Student: The target is an EthD domain-containing protein: MAKHRQYKLTTLLKRRSDITEHEFHRYWSEKHPLVVNQWLVKHGVVKYVQYHTPSQFREECEFGQGSSHIAEFDGYVELTVPNIDALKDAFKDPFYKSHVAPDEAAFIDAQETRRTFGYEELYIEGSKIEQN

The starting minibinder is: MSFLERLYKALKKLSAENPKIKKYYEKVKELYKKVKEKGYITKEEESEAYRLLFRAKMVDDKFLLAFFQGDQ

Predicted structure:
């Protein structure tokens, strides 16, 4: 079978100014998946990953290059999909506006979110170099 | 039904069971009454409703279930 391409939407998040880092990460980890998991599965999302980037870890990636290279987002969400149409359909689902968007607005500063959409190529997995 | 109306109904049901919910119910009740009387919601009021959803969910794990069931 020819290899098919998997696509990723990455969304970089900043918390609302009226909540703490601890509150943001707890809500995101413990409360938000209960709202979104079934909706994401319904629309064919094959992988949902939360990448938590609290401030205590940020200096770890400075690598002697200065703090201007450190991105100050509270986290990144990655959604892996077979194609962009799955995501377009997910956002058209009335459940998004009625349930998902309000829950996002409860802990995320929507003005500060940033998105990329692309595809991934795997070169190393499990400390092994992949043969592509 | 609007997000604010659903939030109000969910908190009303839960306030009898959880004292920690009661203060958030009272705030949503006041907000809901104000919005319903004037017939529109401002960005500031909408943001406050989202803040109240956040706070309620942080103190009551059952809130999510009641919120989705609505008119049970």
């Amino acid at each position: 079978m020819a290899k098919h391409r998997q696509y990723k939407l990455t969304t970089l998040l900043k918390r609302r100014s009226d909540i703490t880092e601890h509150e943001f990460h707890r809500y995101w980890s413990e409360k938000h998946p209960l709202v979104v998991n079934q909706w994401l599965v319904k629309h064919g999302v094959v992988k949902y990953v939360q990448y938590h980037t609290p401030s205590q870890f940020r200096e770890e990636c400075e690598f002697g290059q200065g703090s201007s290279h450190i991105a100050e987002f509270d986290g990144y969400v990655e959604l892996t999909v077979p194609n962009i149409d799955a995501l377009k359909d997910a956002f058209k689902d009335p459940f998004y506006k009625s349930h998902v968007a309000p829950d996002e607005a409860a802990f995320i500063d929507a003005q500060e979110t940033r998105r990329t959409f692309g595809y991934e190529e795997l070169y190393i997995e499990g400390s092994k170099i992949e043969q592509n | 039904m609007s997000f604010l109306e659903r939030l109000y109904k969910a908190l009303k049901k839960l306030s009898a069971e959880n004292p920690k919910i009661k203060k958030y119910y009272e705030k949503v009740k006041e907000l809901y009454k104000k919005v319903k009387e004037k017939g529109y919601i401002t960005k500031e009021e909408e943001s406050e409703a989202y803040r109240l959803l956040f706070r309620a969910k942080m103190v009551d794990d059952k809130f999510l279930l009641a919120f989705f069931q609505g008119d049970q």

Tutor: Every structure and binding effect here is computed rather than measured.

Student: The first trial is R51H, where the binder's arginine only grazes target R16 and D18. Would this variant bind better or worse than the start?

Tutor: Better, by prediction, so it becomes the incumbent, the design that further substitutions build on. H51 hydrogen-bonds to target D18 and rests against it. A compact, mostly neutral ring probably suits a spot so near the target's positive R16.

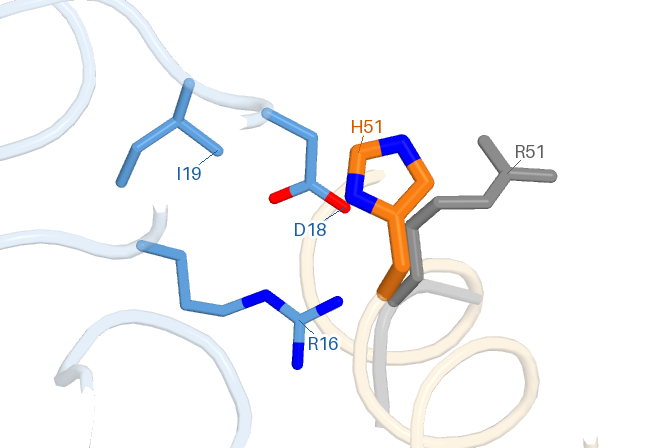
R51H beside target R16, D18 and I19, with the old side chain gray, the new one orange and target residues blue. In every panel, a dashed line is a polar contact in that particular model; the description keeps to bonds found in a majority of the models.

Student: Binder F54 sits against target I19, E23, Y27, A106 and F107. Does F54Y favour or disfavour binding?

Tutor: It strongly disfavours predicted binding. No reliable pose emerges, but this largely nonpolar pocket may have trouble accommodating an added hydroxyl.

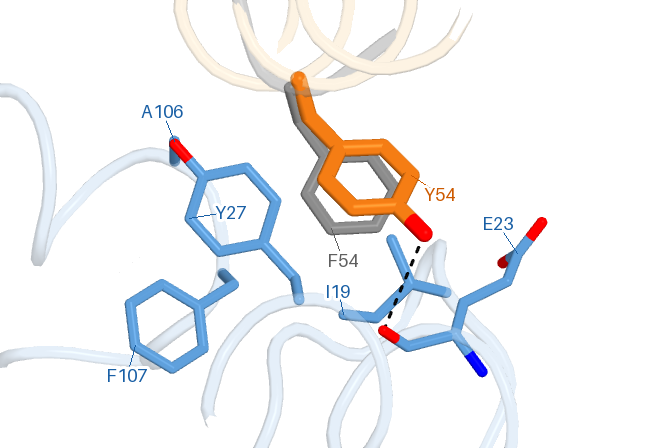
F54Y among target I19, E23, Y27, A106 and F107.

Student: Binder L53 touches target A106. Does L53Y bring stronger binding than the incumbent's?

Tutor: No, computed binding is about the same, and L53 stays. Tyrosine keeps the A106 contact and adds packing and a hydrogen bond with target D103. Losses elsewhere may offset that: binder K57 gives up its backbone hydrogen bond to target K31, and binder M58 leaves target E23.

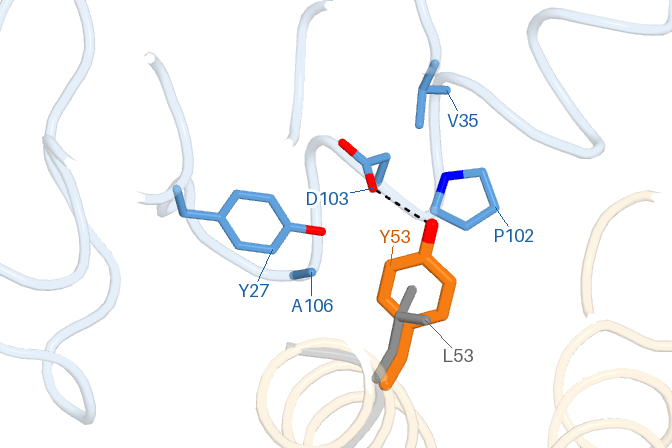
L53Y with target Y27, D103 and A106.

Student: L53R+R55P replaces that leucine along with binder R55, which hydrogen-bonds to the backbone of target D18 and forms a salt bridge with target E23. How does it rate?

Tutor: Very harmful, the prediction suggests, with no dependable pose. Proline cannot make arginine's contacts and may distort the binder's third helix, though either substitution could be responsible.

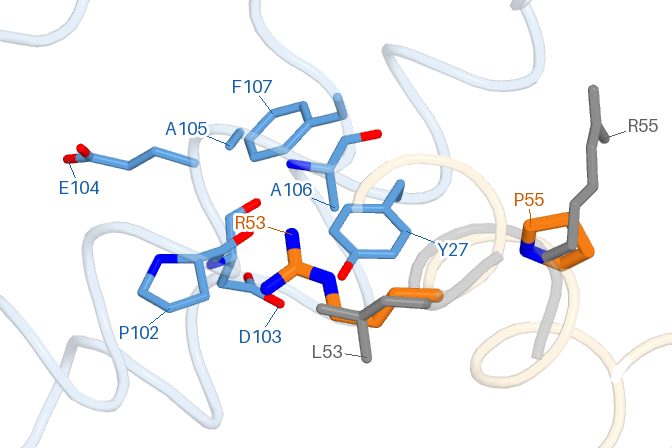
L53R+R55P laid onto the earlier design's pose, near target Y27, D103, A106 and F107.

Student: Binder K57 packs and hydrogen-bonds with target Y27, makes a backbone hydrogen bond to K31 and pairs with D103's charge. Binder L64 touches target L34. How would you rate K57Y+L64E?

Tutor: As very harmful to predicted binding. Y57 lies against target Y27 and K31 without lysine's polar bonds, and E64 finds no steady partner. Binder D61 also loses its salt bridge to target K31, and binder F68 its contact with target H99. These losses probably add up, but I cannot divide the blame.

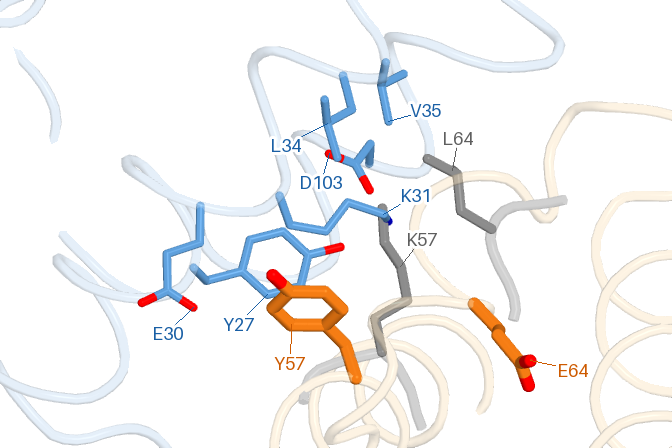
K57Y+L64E with target Y27, K31, L34 and D103.

Student: L53Y+K57N changes the leucine on target A106 and the lysine linking target Y27, K31 and D103. Would it bind better or worse than the incumbent?

Tutor: Far better, by prediction, and both substitutions are carried forward. Y53 touches target A106 and D103, hydrogen-bonding to the latter. N57 drops the salt bridge but keeps the hydrogen bonds to target Y27 and K31 and packs against both. Since L53Y alone is neutral, K57N makes the difference in this pairing, perhaps because the shorter asparagine leaves D103 to the tyrosine.

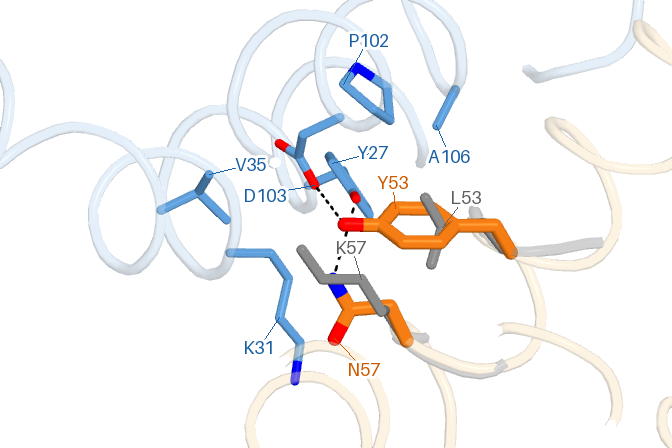
L53Y+K57N with target Y27, K31, D103 and A106.

Student: With binder N57 now bonded to target Y27 and K31, does N57E favour or disfavour binding?

Tutor: It heavily disfavours modelled binding. E57 still touches both and gains a salt bridge with K31, but asparagine's hydrogen bonds disappear. The neutral amide seems more valuable than the charge pair, and target D103 may repel an acid.

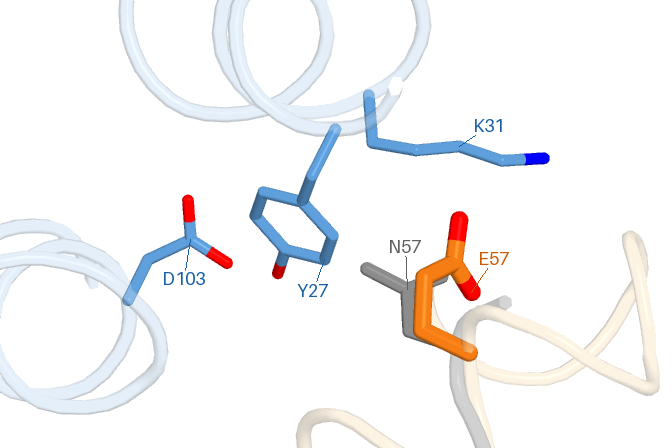
N57E with target Y27, K31 and D103.

Student: Y50I+N57Y alters the same asparagine plus binder Y50, which rests on target P102 and A105. Does stronger binding result?

Tutor: No, predicted binding weakens sharply, and the binder cannot be placed with confidence. Both trials with tyrosine at 57 fare badly, hinting at crowding, but each includes another substitution.

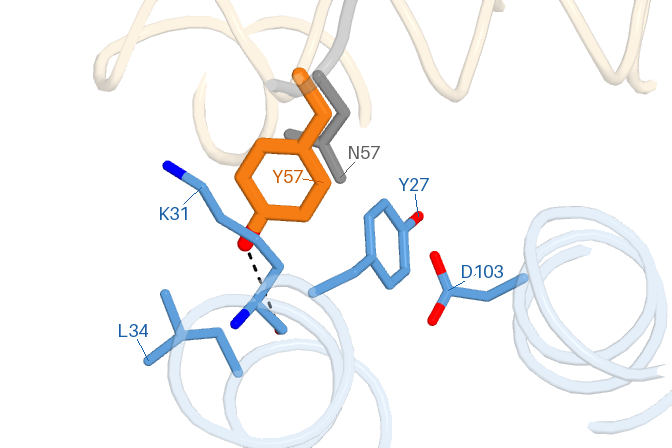
N57Y with target Y27, K31, L34 and D103.

Student: Binder S47 hydrogen-bonds to target R16 through both backbone and side chain. Does the S47Y variant hold on more tightly?

Tutor: Seemingly not; its computed grip stays similar, so serine remains. Y47 keeps the backbone bond and trades the other for packing against R16, apparently an even exchange.

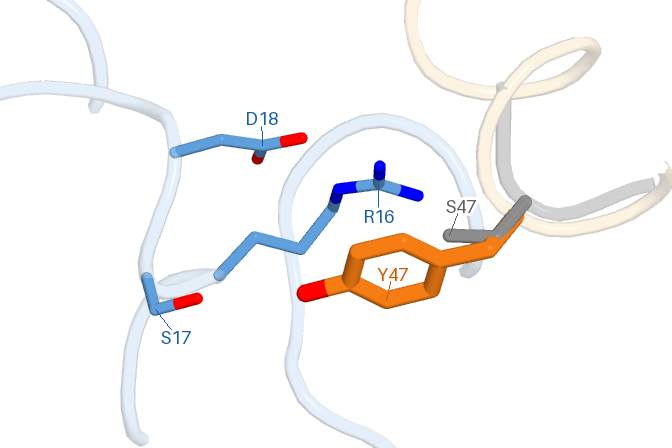
S47Y with target R16, S17 and D18.

Student: Rate S47D+H51K, which replaces that serine at target R16 and the histidine bonded to target D18.

Tutor: Most likely neutral, by prediction, and the incumbent stands. D47 forms a salt bridge with target R16, while K51 touches D18 without the hydrogen bond and brings positive charge close to R16. Binder F67 and F68 also gain contacts with target H99 and F95, respectively. Gains and costs may cancel.

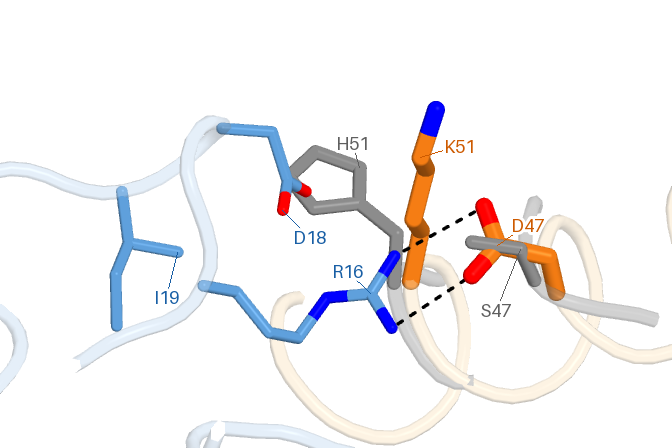
S47D+H51K with target R16, D18 and I19.

Student: In the binder's fourth helix, F68 lies against target V35 and H99. Would F68I bind better or worse?

Tutor: Neither; it is predicted to be about the same, and F68 stays. Isoleucine only brushes target H99, but binder F67 now packs there, possibly covering for the lost ring.

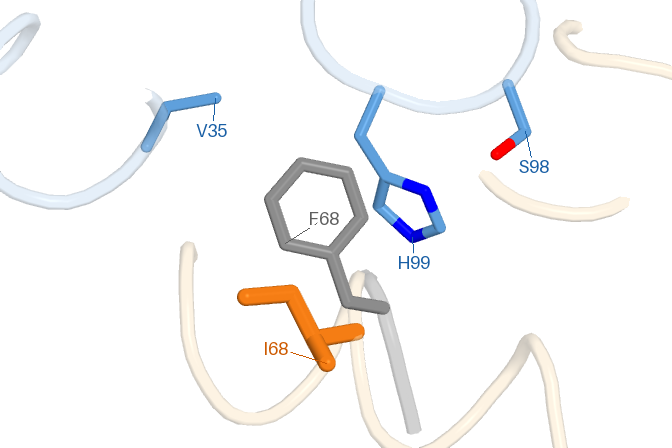
F68I with target V35, S98 and H99.

Student: Binder R55 links to target E23 and the backbone of D18. Does R55F favour or disfavour binding?

Tutor: It disfavours predicted binding. F55 rests on target E23 but makes neither the salt bridge nor the hydrogen bond. This acidic patch appears to prefer a positive hydrogen-bond donor.

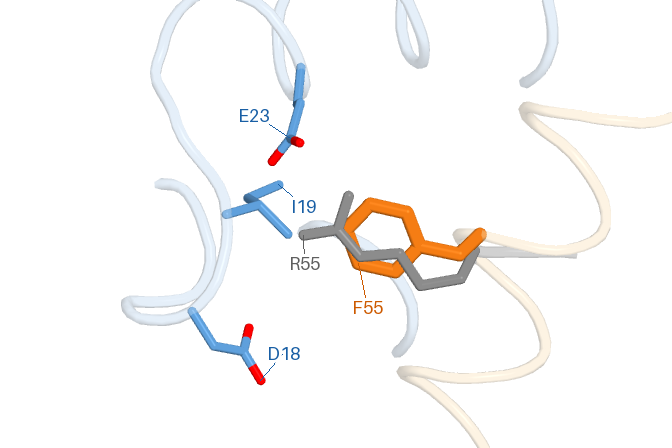
R55F with target D18, I19 and E23.

Student: Does H51K alone, replacing the histidine on target D18, bring stronger binding?

Tutor: No, computed binding weakens. K51 makes only glancing contact with target R16 and D18, much as arginine does at the start. Long positive side chains seem less suited here, and the comparison suggests that S47D compensates for lysine in the paired trial.

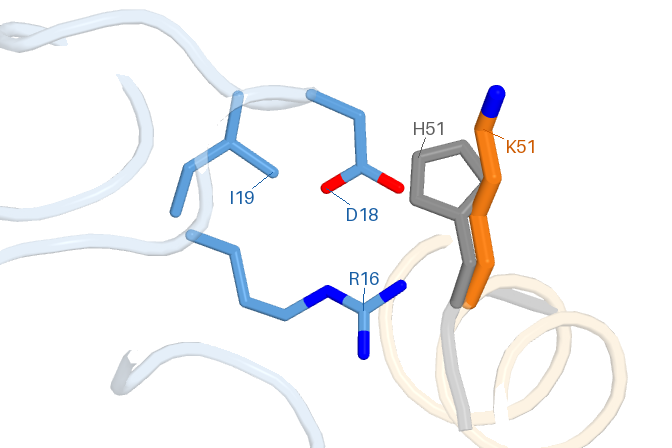
H51K with target R16, D18 and I19.

Student: Binder F54 fills the pocket around target Y27 and F107, and binder D61, in a loop, pairs with target K31. Does F54T+D61E hold on more tightly?

Tutor: Seemingly not; its modelled grip loosens greatly, leaving no trustworthy pose. Threonine could leave the pocket underfilled, and the longer acid could misalign the salt bridge. This trial cannot separate the two.

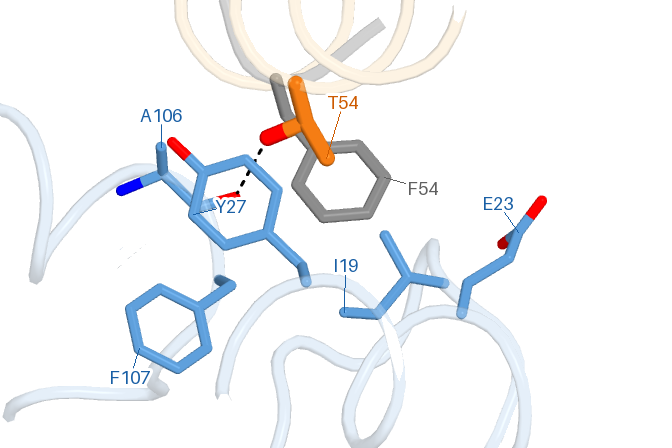
F54T among target I19, E23, Y27, A106 and F107.

Student: In the incumbent, L64 nestles against target L34 and V35. How does L64F rate?

Tutor: Most likely harmful to predicted binding. F64 touches the same residues, so the contacts do not explain the drop. The rigid ring may simply fit less well.

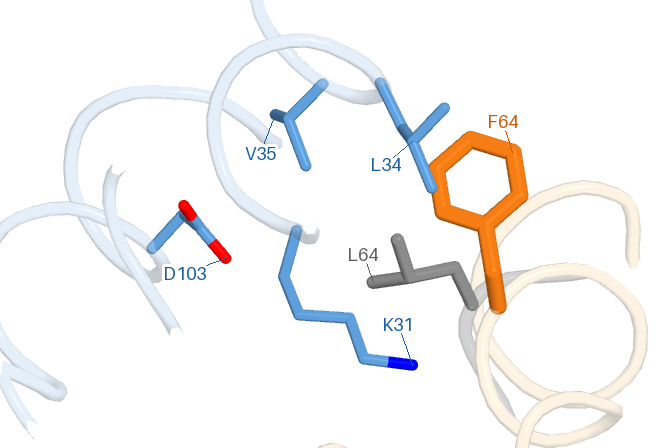
L64F with target K31, L34 and V35.

Student: Binder M58 lies across target E23 and Y27. Would M58Q bind better or worse than the incumbent?

Tutor: Worse, by prediction. Q58 merely skims target E23, Y27 and K31, and a new contact between binder D71 and target H99 does not make up for it. Methionine's flexible, nonpolar chain probably covers this surface better than an amide.

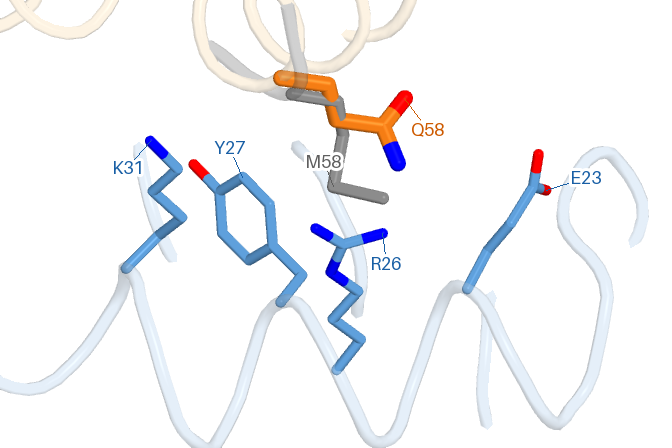
M58Q with target E23, R26, Y27 and K31.

Student: F54Y returns on the current incumbent, where F54 still touches target I19, E23, Y27, A106 and F107. Does it favour or disfavour binding here?

Tutor: It again strongly disfavours computed binding. Y54 stays in the pocket and hydrogen-bonds to the backbone of target E23, but binder H51 and M58 lose their packing against target D18 and E23, respectively. Making room for the hydroxyl seems to cost more than its bond returns.

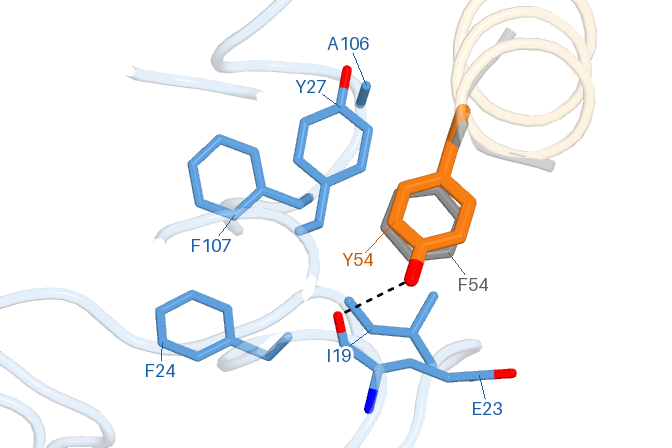
F54Y among target I19, E23, F24, Y27, A106 and F107.

Student: F3, in the binder's first helix, touches target P102, while binder R55 engages target D18 and E23. Does F3Y+R55E bring stronger binding?

Tutor: No, predicted binding is much weaker. Y3 still touches target P102, but E55 loses arginine's bonds and puts negative charge beside target E23, which also loses contact with binder M58. Repulsion is a plausible cause, though neither substitution is tested alone.

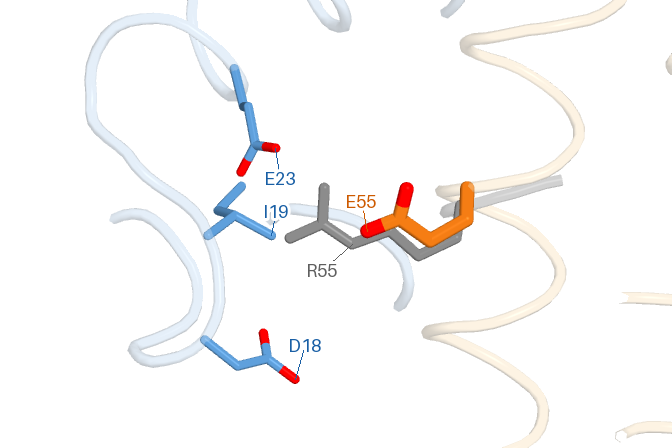
R55E with target D18, I19 and E23.

Student: Binder F67, in the fourth helix, has no lasting target contact. Does the F67Y variant hold on more tightly?

Tutor: Seemingly yes; its predicted grip tightens, and it becomes the incumbent. Y67 hydrogen-bonds to the backbone of target S98 and leans on H99, while binder F68 gains contact with target F95. The hydroxyl probably anchors a previously loose ring.

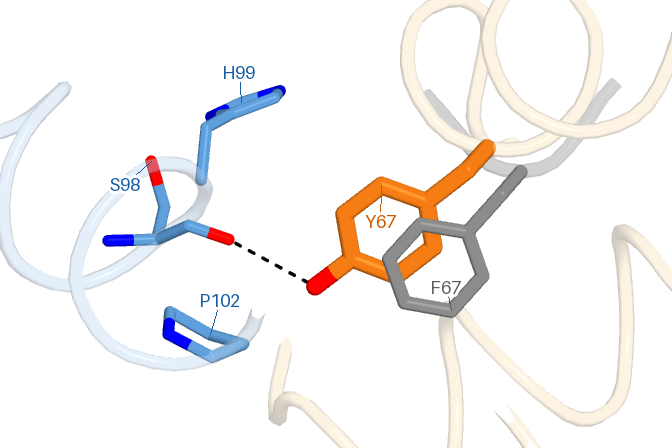
F67Y with target S98, H99 and P102.

Student: Which design ranks best overall?

Tutor: The one carrying R51H+L53Y+K57N+F67Y, which has a confidently modelled interface and is predicted to bind far better than the start: MSFLERLYKALKKLSAENPKIKKYYEKVKELYKKVKEKGYITKEEESEAYHLYFRANMVDDKFLLAYFQGDQ

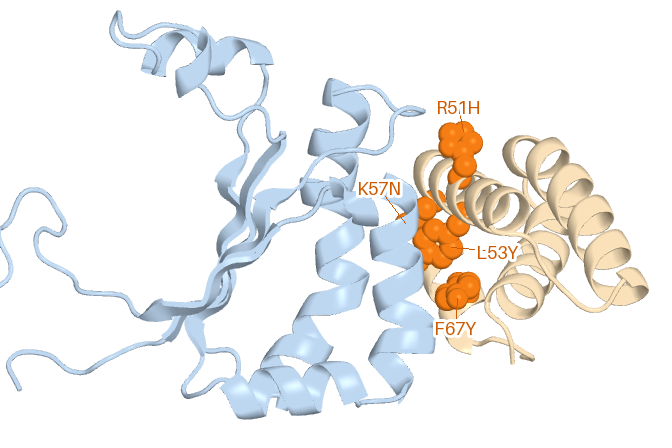
The final complex, with the target pale blue, the binder pale orange and side chains that differ from the start as orange spheres.

Student: What does this target want from a binder?

Tutor: The predictions favour an interface carried by the binder's third helix. At its centre, phenylalanine at 54 fills the pocket around target I19, Y27 and F107, with nonpolar methionine at 58 alongside. Around them go matched polar groups: histidine at 51 for target D18, arginine at 55 for target D18 and E23, and tyrosine at 53 for target D103, combined with asparagine at 57 for target Y27 and K31.

On the binder's fourth helix, they favour leucine at 64 against target L34 and V35, and tyrosine at 67 reaching target S98 and H99. Binder positions 47 and 68 tolerate some change. Binder F3, Y50 and D61 also make contacts, but no trial isolates their worth.

The predictions argue against a hydroxyl at binder position 54, a long positive side chain at 51, an acid at 57, a polar amide at 58, a bulky ring at 64, and giving up the arginine at 55.